Reshaping a minibinder for the SEFIR domain of interleukin-17 receptor A

A phenylalanine on a helix of the target, the SEFIR domain of human interleukin-17 receptor A, meets aromatic side chains from two helices of a 64-residue minibinder. All structures and binding outcomes here are computer predictions, not measurements.

Target sequence: PRKVWIIYSADHPLYVDVVLKFAQFLLTACGTEVALDLLEEQAISEAGVMTWVGRQKQEMVESNSKIIVLCSRGTRAKWQALLGRGAPVRLRCDHGKPVGDLFTAAMNMILPDFKRPACFGTYVVCYFSEVSCDGDVPDLFGAAPRYPLMDRFEEVYF

Starting binder: ESRWRRFWRSFRSFLFGEAPEEAESASGSEAEEEELYDLLRSRIRRVRRYNEALENGEPFDEDQ

Backbone model:
């Protein structure tokens, strides 16, 4: 079966609910297994954050799987802080999660893939256009296509 | 063609290169999928309203 791993920032509870509904939609509509930290908190707690994140990335390389980088306003803030371009950022839902800030761990795990000119076809960079914009996408992704969800999907190609 | 189906066809094709044959979920699949799509859109709009209230310094009514 195909698998999708969703990397997201935990902006606030209402946004996290959107991420859960998106995962539910993918599971139901695609029949796709979805790796999402909100659904695997015990496994992450037992394995450790970096071990779990490494497993997800390894699995995507070994299968017909995609990594969805779902960008939001919190994503922009976190990324700028990681680059040292602002104060450290703790999003509203970071402290409500037993395993902490998985977004940062995930970004650090995937970072080496983007230090080369070629971009893997494994990564899908998305954002919900009603609440985010292209400016929220980390510059790590360079000129890689962005896929505004939900209604503007085709505009990215033209 | 509905906006939901256009989005779904394009996104699924992009993710997997072809429509998964198991897209027909167990019960009332087309109606259930449309309800999930509508729910997702509604929750995204709720985030938009929350973000606007936060930027304006206004309280947010979670029941809207």
């Amino acid at each position: 079966p195909r698998k999708v791993w969703i990397i997201y920032s935990a902006d606030h509870p209402l946004y996290v609910d959107v991420v859960l509904k998106f995962a539910q939609f993918l599971l139901t509509a695609c029949g796709t297994e979805v790796a999402l930290d909100l659904l695997e908190e015990q496994a992450i707690s037992e394995a450790g954050v970096m071990t779990w994140v490494g497993r997800q990335k390894q699995e995507m390389v070994e299968s017909n799987s995609k990594i969805i980088v779902l960008c939001s306003r919190g994503t922009r803030a976190k990324w700028q802080a990681l680059l040292g371009r602002g104060a450290p950022v703790r999003l509203r839902c970071d402290h409500g999660k037993p395993v902490g800030d998985l977004f940062t761990a995930a970004m650090n795990m995937i970072l080496p893939d983007f230090k080369r000119p070629a971009c893997f076809g494994t990564y899908v960079v998305c954002y919900f256009s009603e609440v985010s914009c292209d400016g929220d996408v980390p510059d790590l992704f360079g000129a890689a296509p962005r896929y505004p969800l939900m209604d503007r999907f085709e505009e990215v190609y033209f | 063609e509905s906006r939901w189906r256009r989005f779904w066809r394009s996104f699924r094709s992009f993710l997997f290169g072809e429509a998964p044959e198991e897209a027909e979920s167990a019960s009332g699949s087309e109606a259930e999928e449309e309800e999930l799509y509508d729910l997702l859109r509604s929750r995204i709009r709720r985030v938009r309203r929350y973000n606007e209230a936060l930027e304006n310094g206004e309280p947010f009514d979670e029941d809207q």

That target residue is Phe25. The binder's first helix covers a largely hydrophobic patch beside it, while the third runs past it toward more polar ground. Each design alters the baseline, the best binder so far.

Is Asn51Trp predicted to strengthen or weaken binding? It is predicted to weaken it, so the baseline stays. Asn51, on the binder's third helix, only grazes target His12, Arg73 and Val131. Tryptophan rests against the last two, but a bulky ring may suit this partly charged spot poorly. Farther away, binder Trp8 loses target Phe25 and Ala29.

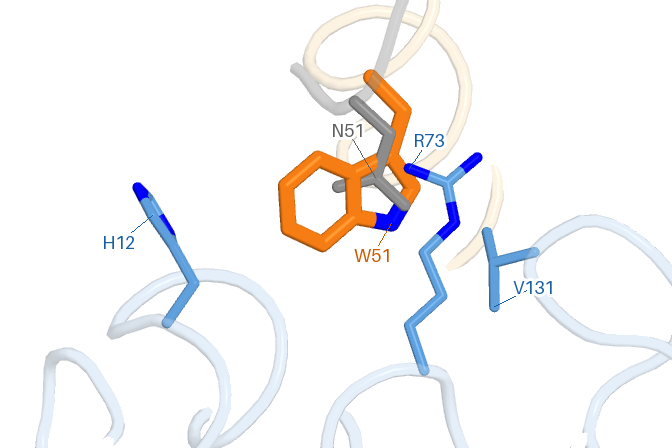
Asn51Trp, with the old side chain gray, the new one orange, and target His12, Arg73 and Val131 blue. Throughout, dashed lines are the polar contacts of just the one model drawn; a bond that most other predictions lack is treated as absent in the text.

How does Phe11Ile affect the bound state? Its predicted stability is about the same, and the change is dropped. This first-helix position trades target Cys126 and Leu149 for Cys30, suggesting that a smaller hydrophobic side chain can also serve.

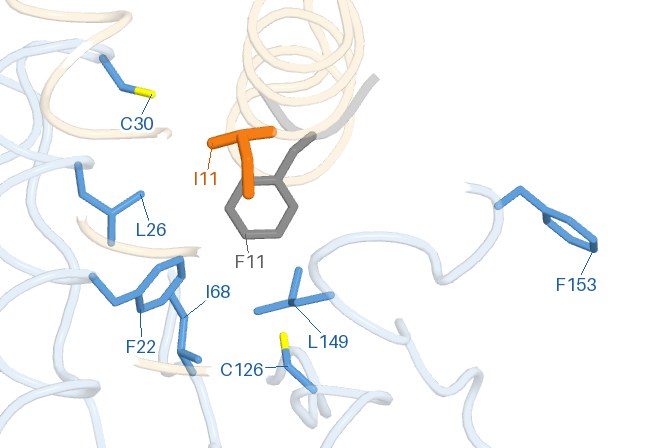
Phe11Ile among target residues including Cys30, Cys126 and Leu149.

True or false: Ser27Ala+Ile44Val would boost affinity? False; predicted affinity falls sharply, and neither change is kept. Binder Ser27 lies in a loop without a lasting target contact, whereas Ile44, on the third helix, nestles among target Val18, Phe128, Glu130, Val131 and Met150. The new design cannot be placed reliably, so contacts cannot show which change is responsible.

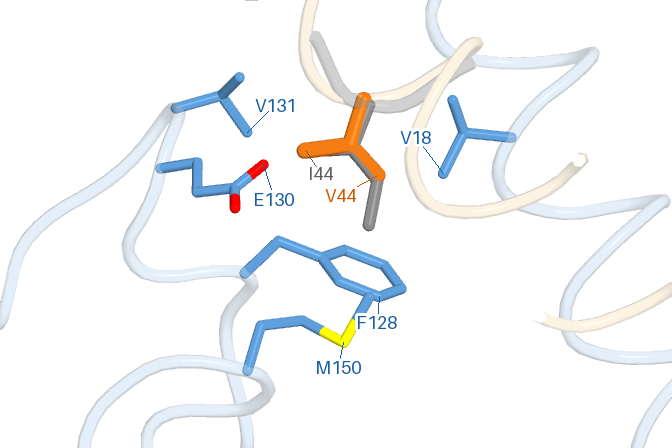
Ile44Val with target Val18, Phe128, Glu130, Val131 and Met150.

Is Phe14Ile+Glu33Ser a poorer binder than the baseline? No, it is predicted to bind better, and it becomes the baseline. On the first helix, Ile14 keeps the ring's contacts with target Val124 and Tyr147 and adds Phe153. On the third, Glu33 leans on target Ala29, while serine merely brushes Phe25, Thr28 and Ala29. A better hydrophobic fit or the removal of charge from a nonpolar surface could explain the gain, but their effects are not separated.

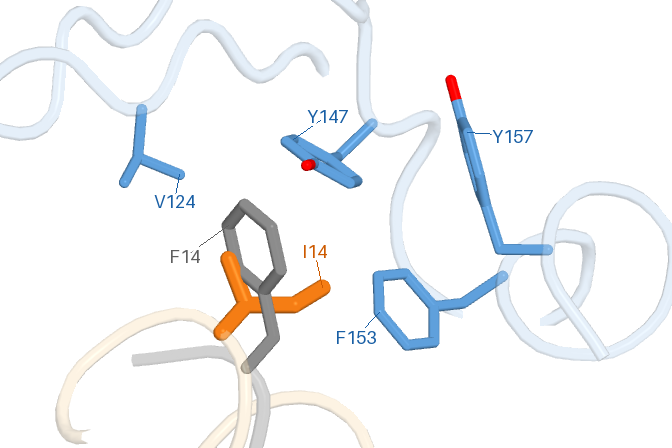
Phe14Ile with target Val124, Tyr147, Phe153 and Tyr157.

Does Phe7Leu+Ile44Val make the binder bind better? No, predicted binding is far worse, and the pair is discarded. In the baseline, first-helix Phe7 lies against target Phe25, Leu149, Met150 and Phe153, and binder Ile44 against target Val18, Phe128, Glu130 and Val131. Shrinking both may loosen both helices, though no dependable bound structure emerges to check this.

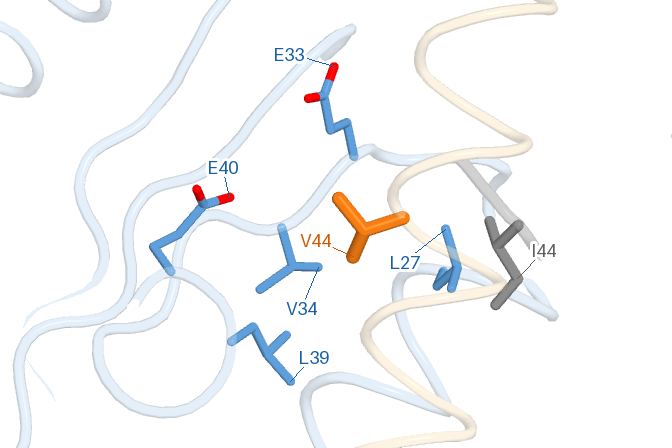
Ile44Val, with the old binder overlaid on the new pose, near target Leu27, Glu33, Val34, Leu39 and Glu40.

Is Trp4Ile+Leu36Thr expected to strengthen or weaken binding? It is expected to weaken it greatly, so the baseline stands. Binder Trp4 and Leu36 reach target Phe25 from different helices, and the leucine also meets target Gln24 and Thr28. Smaller side chains might leave Phe25 poorly covered, but this design's placement is too uncertain to tell.

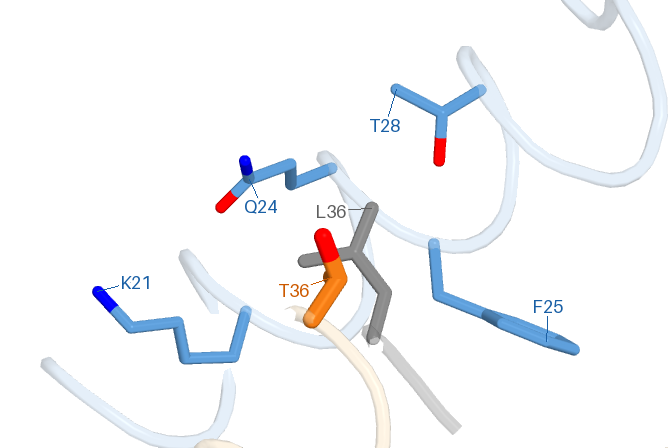
Leu36Thr with target Lys21, Gln24, Phe25 and Thr28.

What does Ala19Asp do to the bound state? Its computed stability hardly moves, and alanine stays. This binder loop position goes from having no regular partner to making a backbone hydrogen bond with target Arg2, which also gains a salt bridge to binder Glu22. Such polar contacts may only repay the cost of displacing water.

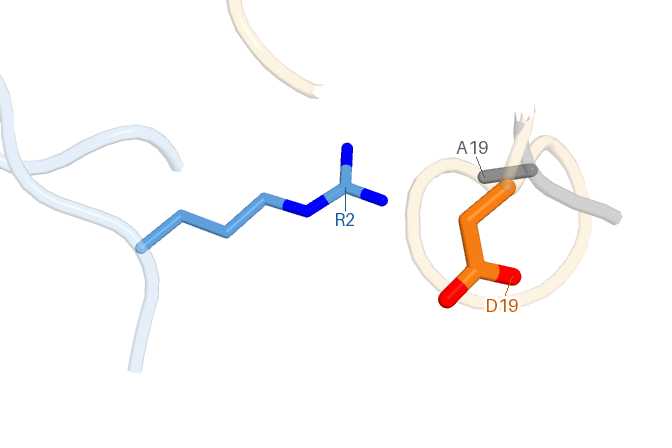
Ala19Asp beside target Arg2.

True or false: Ala23Trp would raise affinity? False; predicted affinity stays about level, and the change is set aside. Neither side chain at this second-helix position touches the target consistently, so the large ring probably has nothing to grip.

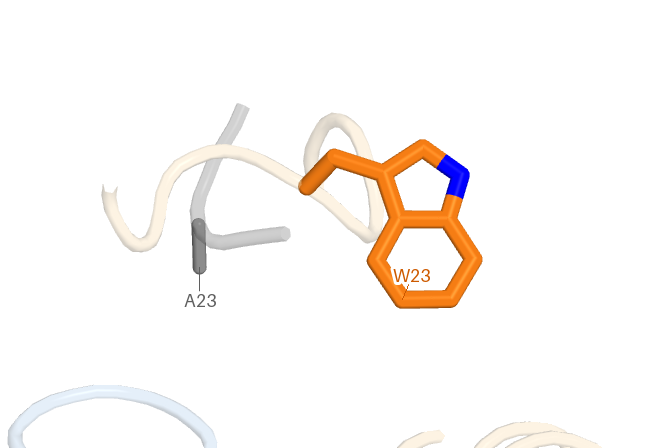
Ala23Trp, with the old binder overlaid on the new pose and no target residue near enough to draw.

Is Trp4Ile+Phe7Val a poorer binder than the baseline? Yes, it is predicted to be much poorer and is not kept. Binder position 4 loses target Phe25. Position 7 gives up target Phe25, Leu149, Met150 and Phe153 for a glancing touch on Glu155. These short, branched side chains seem unable to span the patch, and valine also favors helices less, although neither change can be blamed alone.

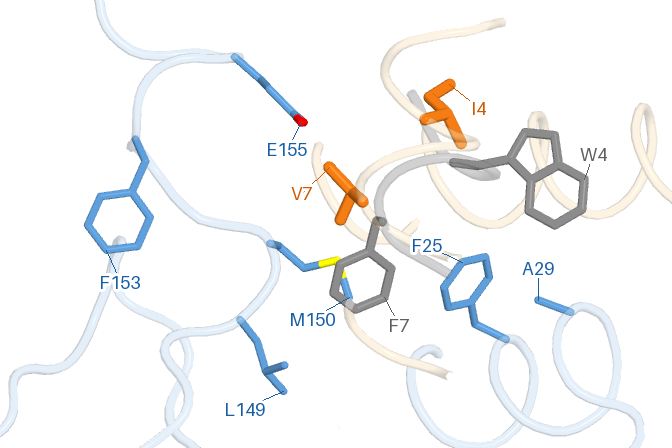
Trp4Ile+Phe7Val with target residues including Phe25, Leu149, Met150 and Phe153.

Does Trp8Arg improve binding? Yes, predicted binding rises, and the change joins the baseline. On the first helix, tryptophan contacts target Phe25, Leu26, Ala29 and Cys30, while arginine keeps only Cys30. That alone does not explain the gain, which may come from neighbors resettling. Binder Phe7 picks up target Phe22 and Cys30, and binder Phe11 exchanges target Phe22, Cys126 and Leu149 for Cys30.

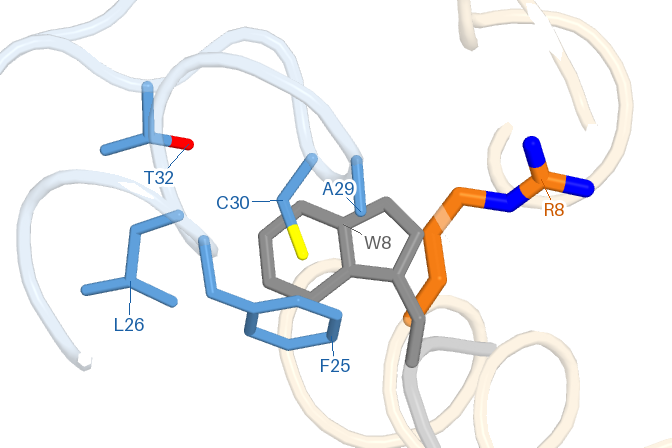
Trp8Arg with target Phe25, Leu26, Ala29, Cys30 and Thr32.

Is Leu36Ala+Leu39Glu predicted to tighten or loosen binding? It is predicted to loosen it, so both third-helix leucines stay. Ala36 still touches target Phe25 and Thr28, and Glu39 still lies along target Lys21, without forming a salt bridge. The pair probably buries less nonpolar surface, and binder Trp4 also loses target Phe25 and Ala29.

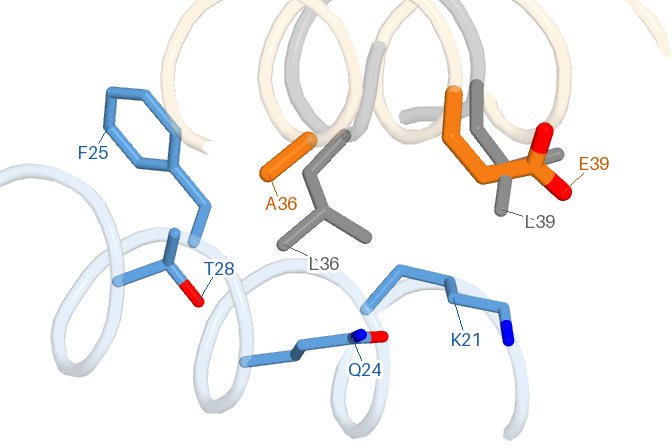
Leu36Ala+Leu39Glu with target Lys21, Gln24, Phe25 and Thr28.

How would you describe the effect of Asn51Glu on the bound state? The modelled complex is slightly stabilized, and this design becomes the baseline. Glutamate keeps the hydrogen bond that asparagine now makes to target His12 and turns a simple contact with target Arg73 into a salt bridge. Repulsion from nearby target Asp11 may limit the benefit.

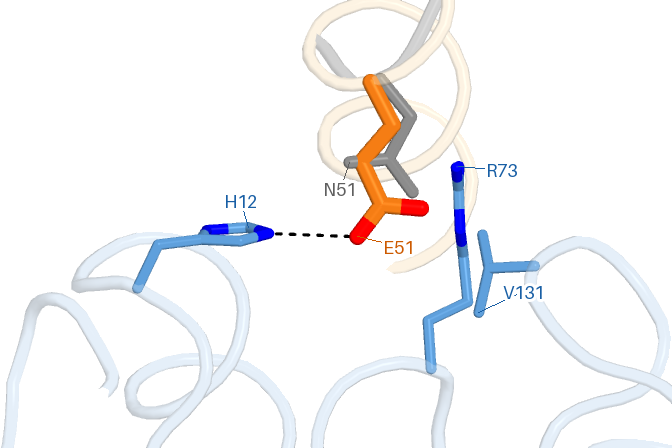
Asn51Glu with target His12, Arg73 and Val131.

True or false: Phe16Trp+Ile44Val would increase affinity? False; computed affinity is roughly unchanged, and the baseline holds. At first-helix position 16, tryptophan keeps target Arg2 and Val4 and swaps Thr32 for Ser65 and Lys66. Binder Val44 retains target Val18, Phe128 and Glu130 and adds Val131. Valine is tolerated here, so the earlier losses involving it likely depend on the accompanying changes or the baseline.

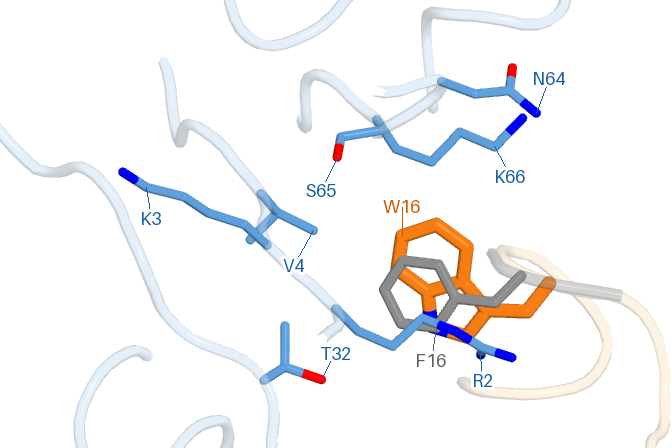
Phe16Trp with target residues including Arg2, Val4, Thr32, Ser65 and Lys66.

Is Phe16Trp alone a poorer binder than the baseline? No, it is predicted to be about equivalent, and phenylalanine stays. The larger ring again holds target Arg2 and Val4 while trading Thr32 for Lys66, apparently an even exchange. This suggests that Ile44Val is also near neutral in the preceding design.

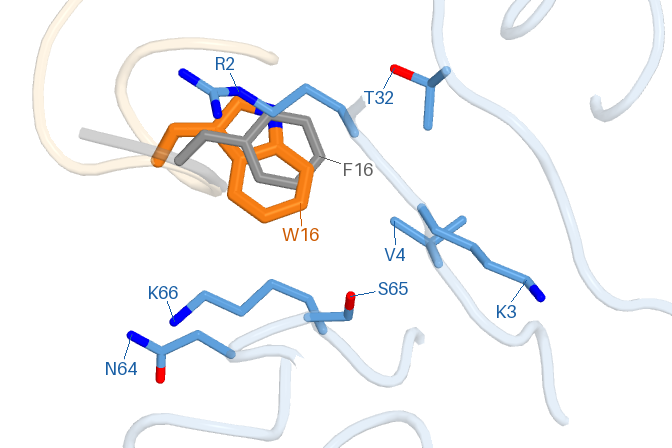
Phe16Trp with target residues including Arg2, Val4, Thr32 and Lys66.

The best design overall carries Trp8Arg+Phe14Ile+Glu33Ser+Asn51Glu. It is predicted to bind far better than the starting binder, and its interface is modelled with confidence.

Final binder: ESRWRRFRRSFRSILFGEAPEEAESASGSEAESEELYDLLRSRIRRVRRYEEALENGEPFDEDQ

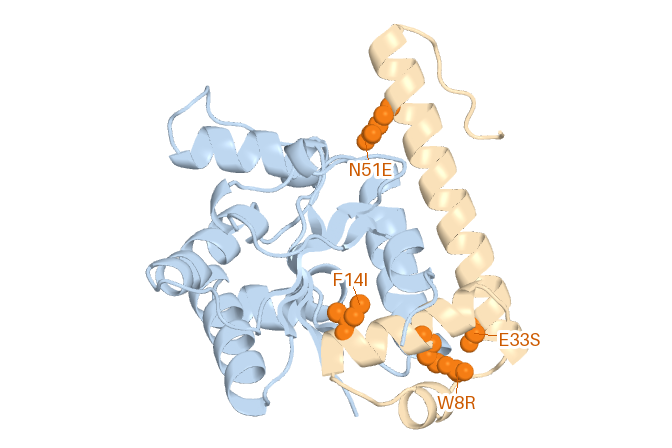
The whole final complex, with the target pale blue, the binder pale orange and the side chains that differ from the start as orange spheres.

The predictions favor a binder that covers target Phe22, Phe25, Met150 and Phe153 with hydrophobic side chains from two helices. The first supplies aromatic Trp4 and Phe7, supported by Phe11, Ile14 and Leu15. The third supplies Leu36, Tyr37 and Leu40, with Leu39 and Ile44 extending the contact. Bigger is not always better: arginine is preferred to tryptophan at binder position 8, Ile14 and Ser33 are favored as a pair, and either phenylalanine or tryptophan serves at 16.

Around this core, the modelled interface pairs opposite charges. Binder Arg41, Arg43, Arg46 and Arg48 face target acids including Asp17, Glu130 and Asp151, while binder Glu51 and Glu55 meet target Arg73. The predictions argue against tryptophan at binder position 51 and against the paired replacements of large hydrophobic residues at 4, 7, 36 and 39. Isoleucine is the safer choice at 44, and the changes tried at 19 and 23 offer little.